Client: Which surface of the target does this nanobody cover?

Consultant: Mainly a helix bearing arginines and hydrophobic side chains, along with the loop and strand that follow it. The target is the UPF0102 protein DDY38_10335 from a Bacillota bacterium.

Client: Here is the target sequence: MVAVPCTVAPSGVWSMNKQAVGKKGEEFAMATARAEGYQVIEHNYRCPLGEIDLILQKGDIVVFAEVKTRRGDSFGEAWESVTESKQERIRRVAAWYVRERDLCQCTFRFDVFSIHIERQPCQYRWFKDAF

And the starting nanobody, numbered sequentially along its chain: QVQLQESGGGLVQAGGSLRLSCAVSGSISIIYFMDWYRQAPGKQRELVASLDDLGSTNYADSVKGRFTITRDNAKNTVYLQMNSLKPEDTAVYYCHAILTLRYQPHRFSSYWGQGTQVTVSS

Computed backbone of the complex, before any changes:
Amino acid sequence: MVAVPCTVAPSGVWSMNKQAVGKKGEEFAMATARAEGYQVIEHNYRCPLGEIDLILQKGDIVVFAEVKTRRGDSFGEAWESVTESKQERIRRVAAWYVRERDLCQCTFRFDVFSIHIERQPCQYRWFKDAF
Amino acid sequence: QVQLQESGGGLVQAGGSLRLSCAVSGSISIIYFMDWYRQAPGKQRELVASLDDLGSTNYADSVKGRFTITRDNAKNTVYLQMNSLKPEDTAVYYCHAILTLRYQPHRFSSYWGQGTQVTVSS
Repeated sequence: MVAVPCTVAPSGVWSMNKQAVGKKGEEFAMATARAEGYQVIEHNYRCPLGEIDLILQKGDIVVFAEVKTRRGDSFGEAWESVTESKQERIRRVAAWYVRERDLCQCTFRFDVFSIHIERQPCQYRWFKDAF
Repeated sequence: QVQLQESGGGLVQAGGSLRLSCAVSGSISIIYFMDWYRQAPGKQRELVASLDDLGSTNYADSVKGRFTITRDNAKNTVYLQMNSLKPEDTAVYYCHAILTLRYQPHRFSSYWGQGTQVTVSS
């Protein structure tokens, strides 16, 4: 008997809709971050300049993280990088956040979580200081 | 290291105009926001105008249509053009910036000028 380490569809086919997949991926990322001693201080933060998926903190380090969640229904899927345009948008939103919350005494980091939610076993990578 | 130097304040009659300047110096990588704040006696400091690194502006409702924030990138200087001044605009005006330093790319830094007095007489 083989234990299944992640959520697995039965031998038939069904799929979560796009919003449910994204939410589950974000919940997984938050749990993973907490297990490493990070606090989740924002989830889906919005400001006039854009959005950040997760904002985490551990001590002096504030992390602005993008969460990429994929289902395993496409062959040749690879870990995706955040485009330079998206990176710059995230940096601007981070600057807005730091001003709004008076966090200029902190060091910041930009991370990417890449999560394959329907693969068996479930796979993820946490790219720290990704950009 | 980084210095913000305001100038252009003074005494002006109601209905008049002033232009404030804020010159920024130092080893700067990126300036994300250049802001003008003001503080009247007995009141909290308030954001008056903000200009981001892409040229987008934001203004307090009390000054919309009368004040304009602009930047001269060649001089690394930000301006606040204040028209149709009212006695209620009397305050110390502060330049403020959120930026990253060339040698500290993992920190956002906040810098304030020393302030310049604007007095609008009736």

Consultant: All structures and binding verdicts here are computed predictions, not measurements. Each candidate is built on, and compared with, the best design so far, the incumbent.

Client: Up, down or flat: binding after D53->N, L54->F and F108->H in the binder?

Consultant: Down, by prediction, so the start stays. Binder positions 53 and 54 in CDR2 leave target R92, breaking a salt bridge, and settle near K128. In CDR3, position 108 trades target A94, A95, V98 and F108 for W79 and F127. The binder sits differently, and no single change can be blamed.

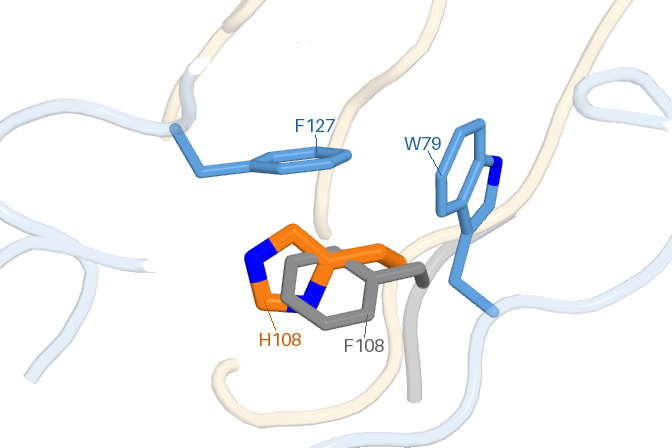
F108->H near target W79 and F127, with the old binder overlaid on the new pose (old side chain gray, new orange, target blue). Throughout, dashed lines are the polar contacts of just the one model drawn; only those that persist from model to model count as bonds in the text.

Client: With I30->R, S56->G and I98->F, would the binder lose grip?

Consultant: No, its predicted grip tightens, making this the incumbent. In CDR1, binder I30 has no lasting contact, whereas R30 forms a salt bridge with target E88, though near the like-charged R92. In CDR3, I98 meets only target R99, while the larger F98 also covers A95, V98 and C104. Position 56 stays unengaged. Both new interactions plausibly help.

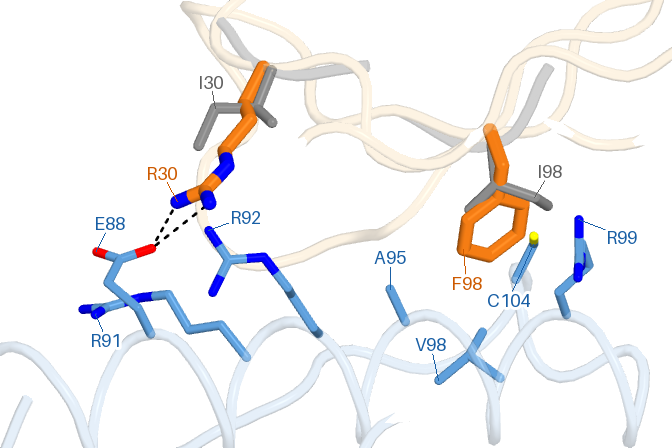
I98->F and I30->R with target E88, R92, A95, V98, R99 and C104.

Client: Are Y32->I, F33->E and S110->K worth it?

Consultant: Probably not; binding is predicted to fall sharply. The incumbent's CDR1 rings lie on the target, Y32 on R91, R92 and A95, and F33 on L49, A95, W96 and R99, while S110 grazes target C104. The candidate cannot be placed reliably, so blaming the lost rings is only an inference.

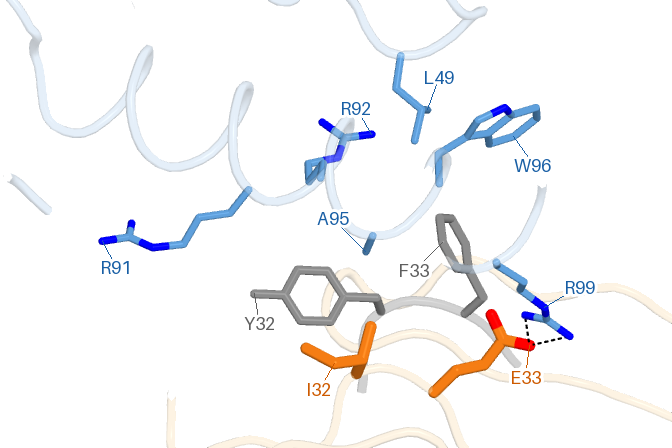
F33->E and Y32->I with target L49, R91, R92, A95, W96 and R99.

Client: If we make L54->A, do we lose affinity?

Consultant: No, predicted affinity rises, and the change is kept. Leucine rests against target R92, which alanine only brushes. Elsewhere, binder H96 gains contact with target R99, but binder R107 loses a hydrogen bond. These contacts do not clearly explain the gain.

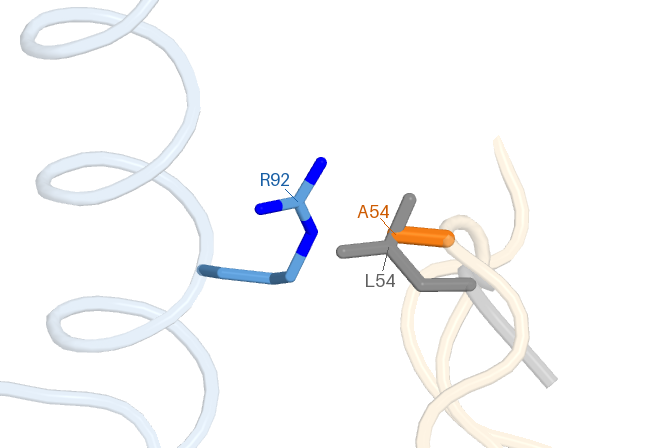
L54->A beside target R92.

Client: Do Y32->W, A54->D and H96->W make the association less stable?

Consultant: No, modelled stability is about the same, so the incumbent stays. Binder W32 adds contact with target R92, D54 forms a salt bridge to it, and binder W96 meets target R99 as histidine does. Losses elsewhere, including binder S50's hydrogen bond to R99, may offset the additions.

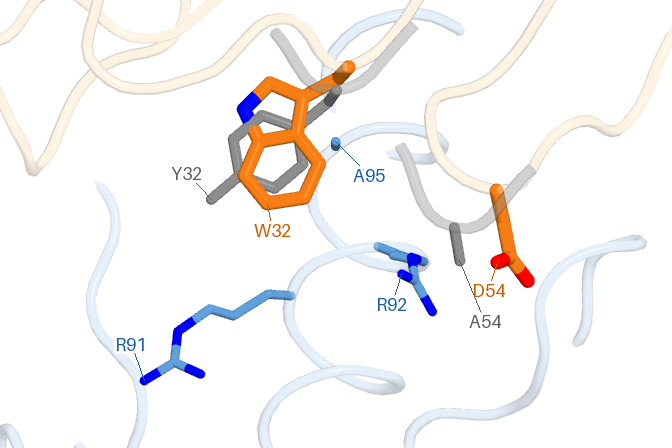
Y32->W and A54->D with target R91, R92 and A95.

Client: Hypothetically, would F33->W, F98->W and S109->A make binding worse or better?

Consultant: Far worse, by prediction, with no trustworthy placement. Both incumbent phenylalanines press on target A95 and R99, while binder S109 skims target C104. Tryptophans may be too bulky there, but this candidate cannot separate the changes.

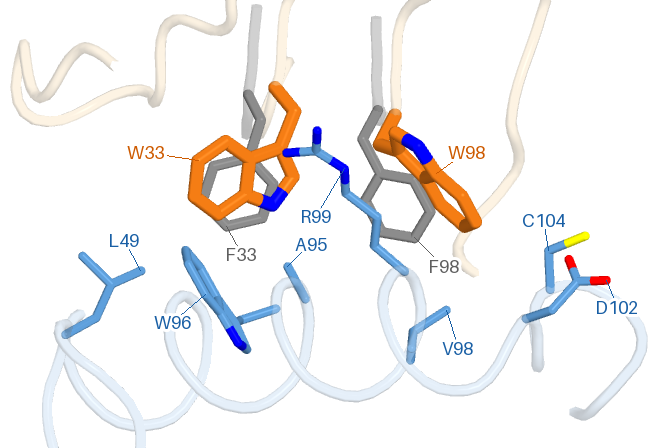
F33->W and F98->W with target L49, A95, W96, V98, R99 and C104.

Client: Up, down or flat after D53->S, N58->I and T100->I?

Consultant: Up, as computed, and all three carry forward. Binder position 53 gives up its salt bridge with target R92. Positions 58 and 100 still lie against target W96 and F108 respectively, now as isoleucines. Nonpolar side chains probably suit those aromatic partners, though no change is isolated.

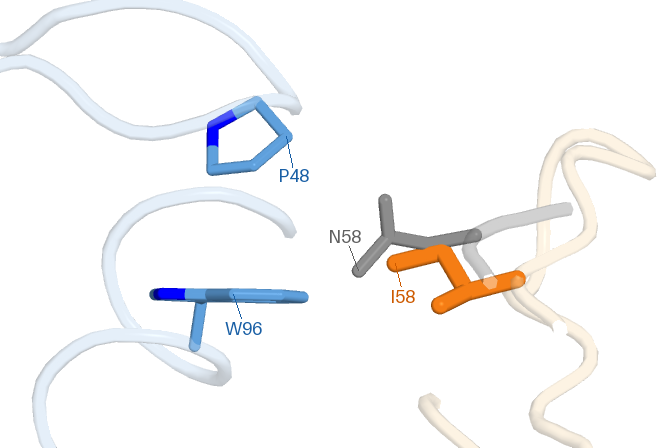
N58->I with target P48 and W96.

Client: Would F98->W alone loosen the grip?

Consultant: Yes, the predicted grip loosens greatly. Tryptophan keeps target V98, R99 and C104 but loses A95, suggesting that the larger ring cannot settle against the helix as phenylalanine does.

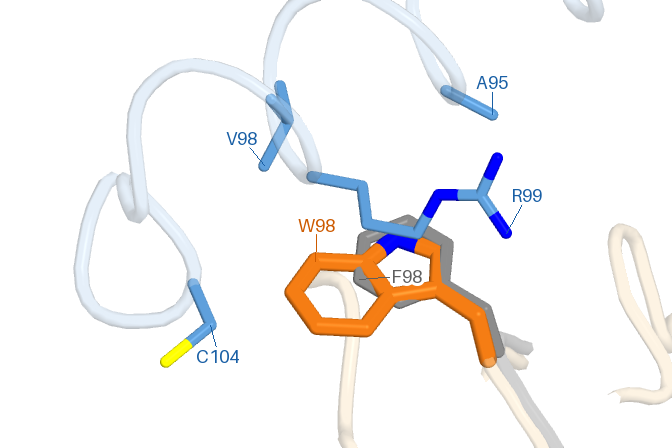
F98->W with target A95, V98, R99 and C104.

Client: I'm thinking about F33->Q. Worth it?

Consultant: Probably not; a steep drop in binding is expected. Glutamine touches and hydrogen-bonds to target R99 but abandons L49, A95 and W96. A polar bond apparently cannot replace that hydrophobic coverage.

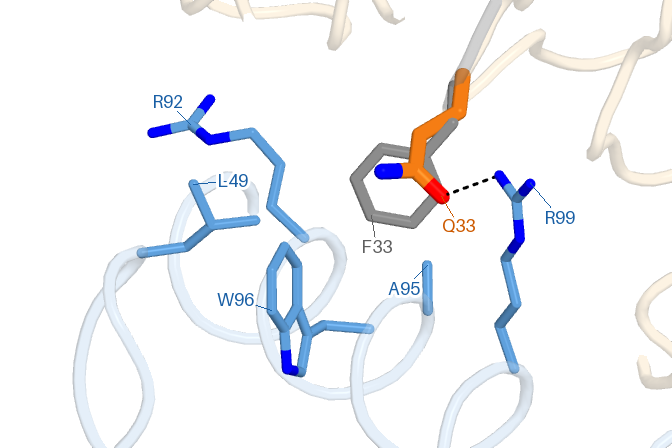
F33->Q with target L49, A95, W96 and R99.

Client: If we make S53->F, do we lose affinity?

Consultant: Yes, predicted affinity falls. Serine lightly touches target R92, and phenylalanine merely grazes target E88. The ring seems to find no hydrophobic partner on this charged stretch.

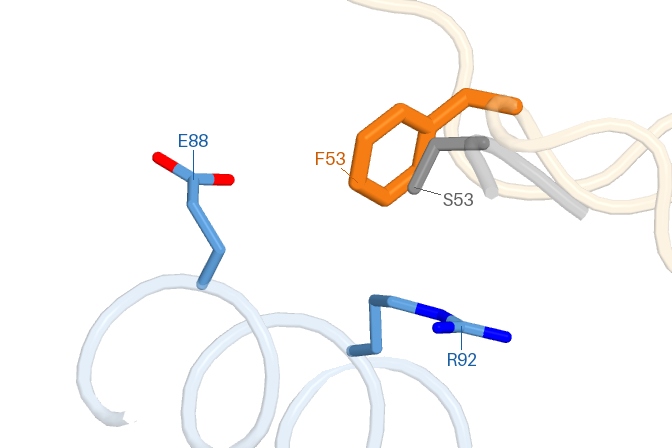
S53->F with target E88 and R92.

Client: Does Y103->G make the association less stable?

Consultant: No, computed stability is roughly unchanged. Neither residue at this CDR3 position holds a contact with the target, and the incumbent keeps tyrosine.

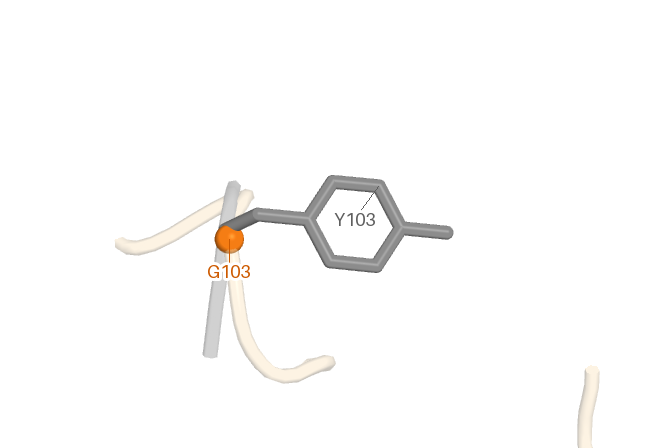
Y103->G, with no target residue near enough to draw.

Client: Would A54->V make binding worse or better?

Consultant: Neither, by prediction, so alanine stays. In the present incumbent it rests on target R92, and valine does likewise without adding a partner.

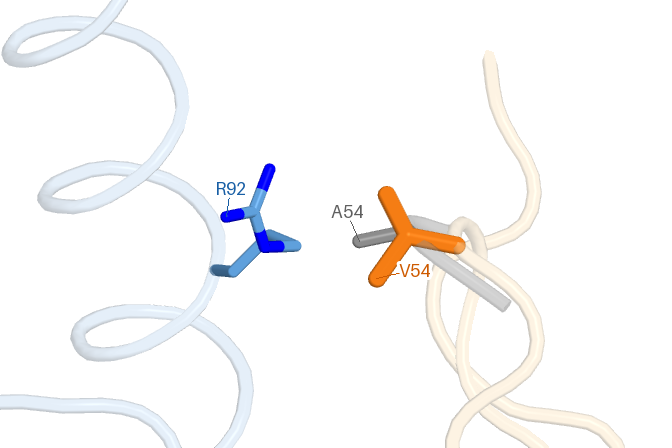
A54->V beside target R92.

Client: Up, down or flat after Y32->N, F33->I and I100->Y?

Consultant: Far down, in the prediction. Binder N32 and I33 only skim the helix that the rings cover, and position 100 leaves target F108 to hydrogen-bond with target R91. The binder shifts, and its F98 loses target R99 and C104. The CDR1 rings may hold the orientation, but the three effects are entangled.

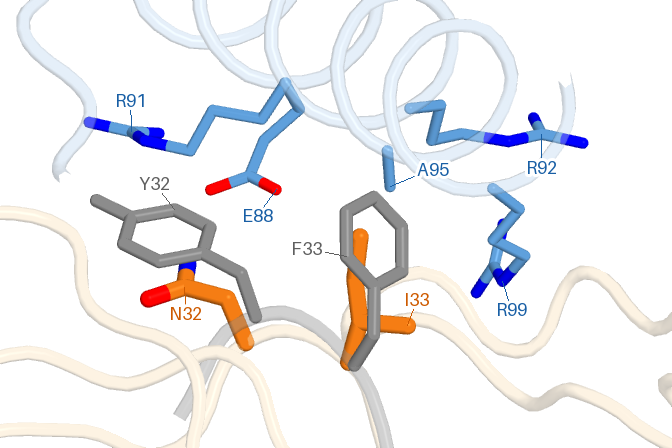
F33->I and Y32->N with target E88, R91, R92, A95 and R99, the old binder overlaid on the new pose.

Client: Would an H106->F candidate lose grip?

Consultant: Yes, its modelled grip loosens. Either residue at this CDR3 position makes a backbone-to-backbone hydrogen bond with target F108. Phenylalanine adds contacts with target R91 and F110, but binder I100 comes off target F108, which may outweigh them.

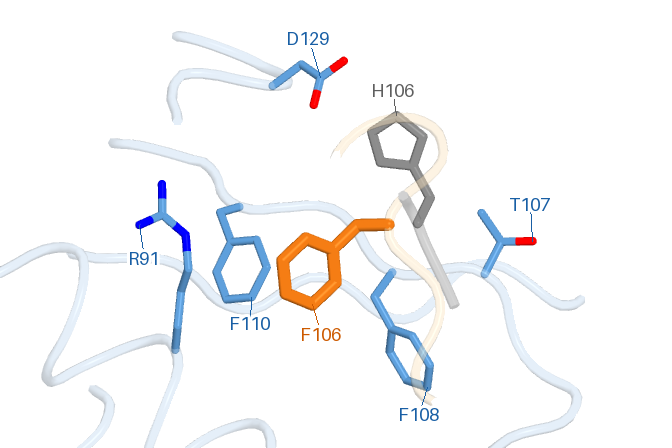
H106->F with target R91, F108 and F110.

Client: Is F33->W worth making by itself?

Consultant: Probably not; predicted binding falls a long way. Tryptophan retains target A95, W96 and R99 but misses L49. Taken with the glutamine result, this suggests the site needs phenylalanine's shape as well as its hydrophobicity.

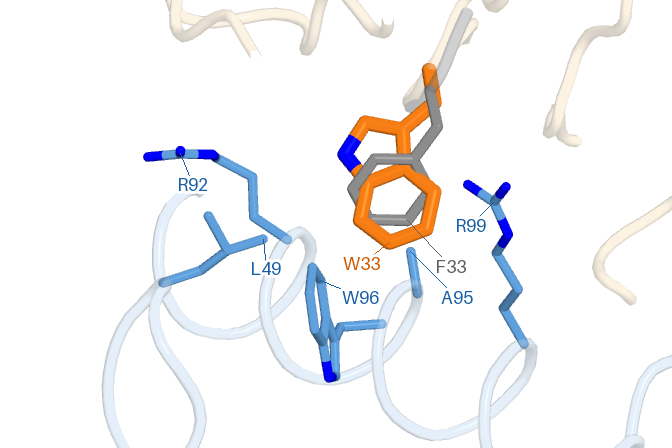
F33->W with target L49, A95, W96 and R99.

Client: If we make S50->A, S53->R and R107->F, do we lose affinity?

Consultant: Yes, expected affinity drops heavily. Binder position 50 loses its faint contact with target R99, while R53 forms a salt bridge with target E88 and lies against R92. Binder F107 spreads over target Q105, C106 and T107 but lacks arginine's hydrogen bond to the C104 backbone. That loss or crowded positive charges could be responsible.

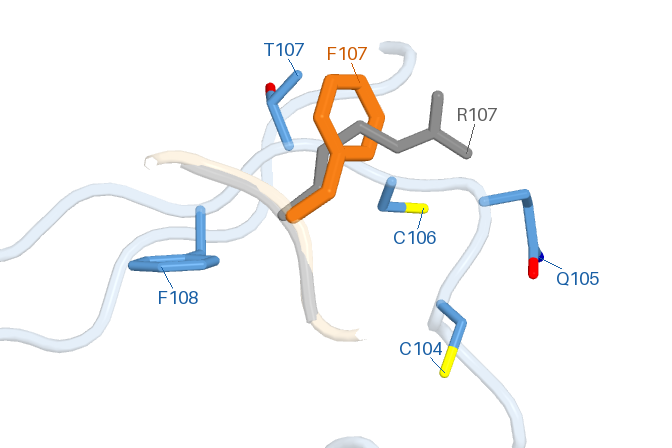
R107->F with target C104, Q105, C106 and T107.

Client: Which design comes out best overall?

Consultant: The incumbent carrying I30->R, D53->S, L54->A, S56->G, N58->I, I98->F and T100->I. It is predicted to bind far better than the start, with a confidently modelled interface. Its sequence is: QVQLQESGGGLVQAGGSLRLSCAVSGSISRIYFMDWYRQAPGKQRELVASLDSAGGTIYADSVKGRFTITRDNAKNTVYLQMNSLKPEDTAVYYCHAFLILRYQPHRFSSYWGQGTQVTVSS

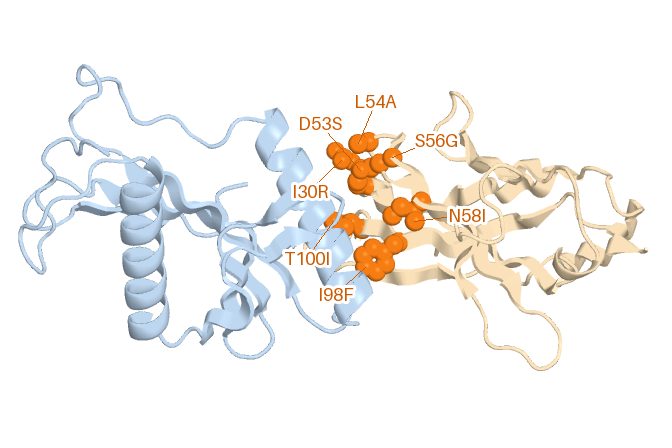
The final complex, target pale blue and binder pale orange, with side chains that differ from the start as orange spheres.

Client: What does this target want from a binder?

Consultant: The predictions favor well-fitted hydrophobic side chains on its helix, most clearly phenylalanine at binder positions 33 and 98. Binder Y32 and F108 also cover the helix, and I58 and I100 meet target aromatics, though none of these is tested alone. Position 54 does well with alanine or valine.

Around that core, the favored design pairs binder R30 with target E88 and binder D35 with target R99, while its H106 and R107 hydrogen-bond to the target backbone. The predictions argue against tryptophan at binder 33 or 98, a polar residue at 33, and phenylalanine at 53 or 106.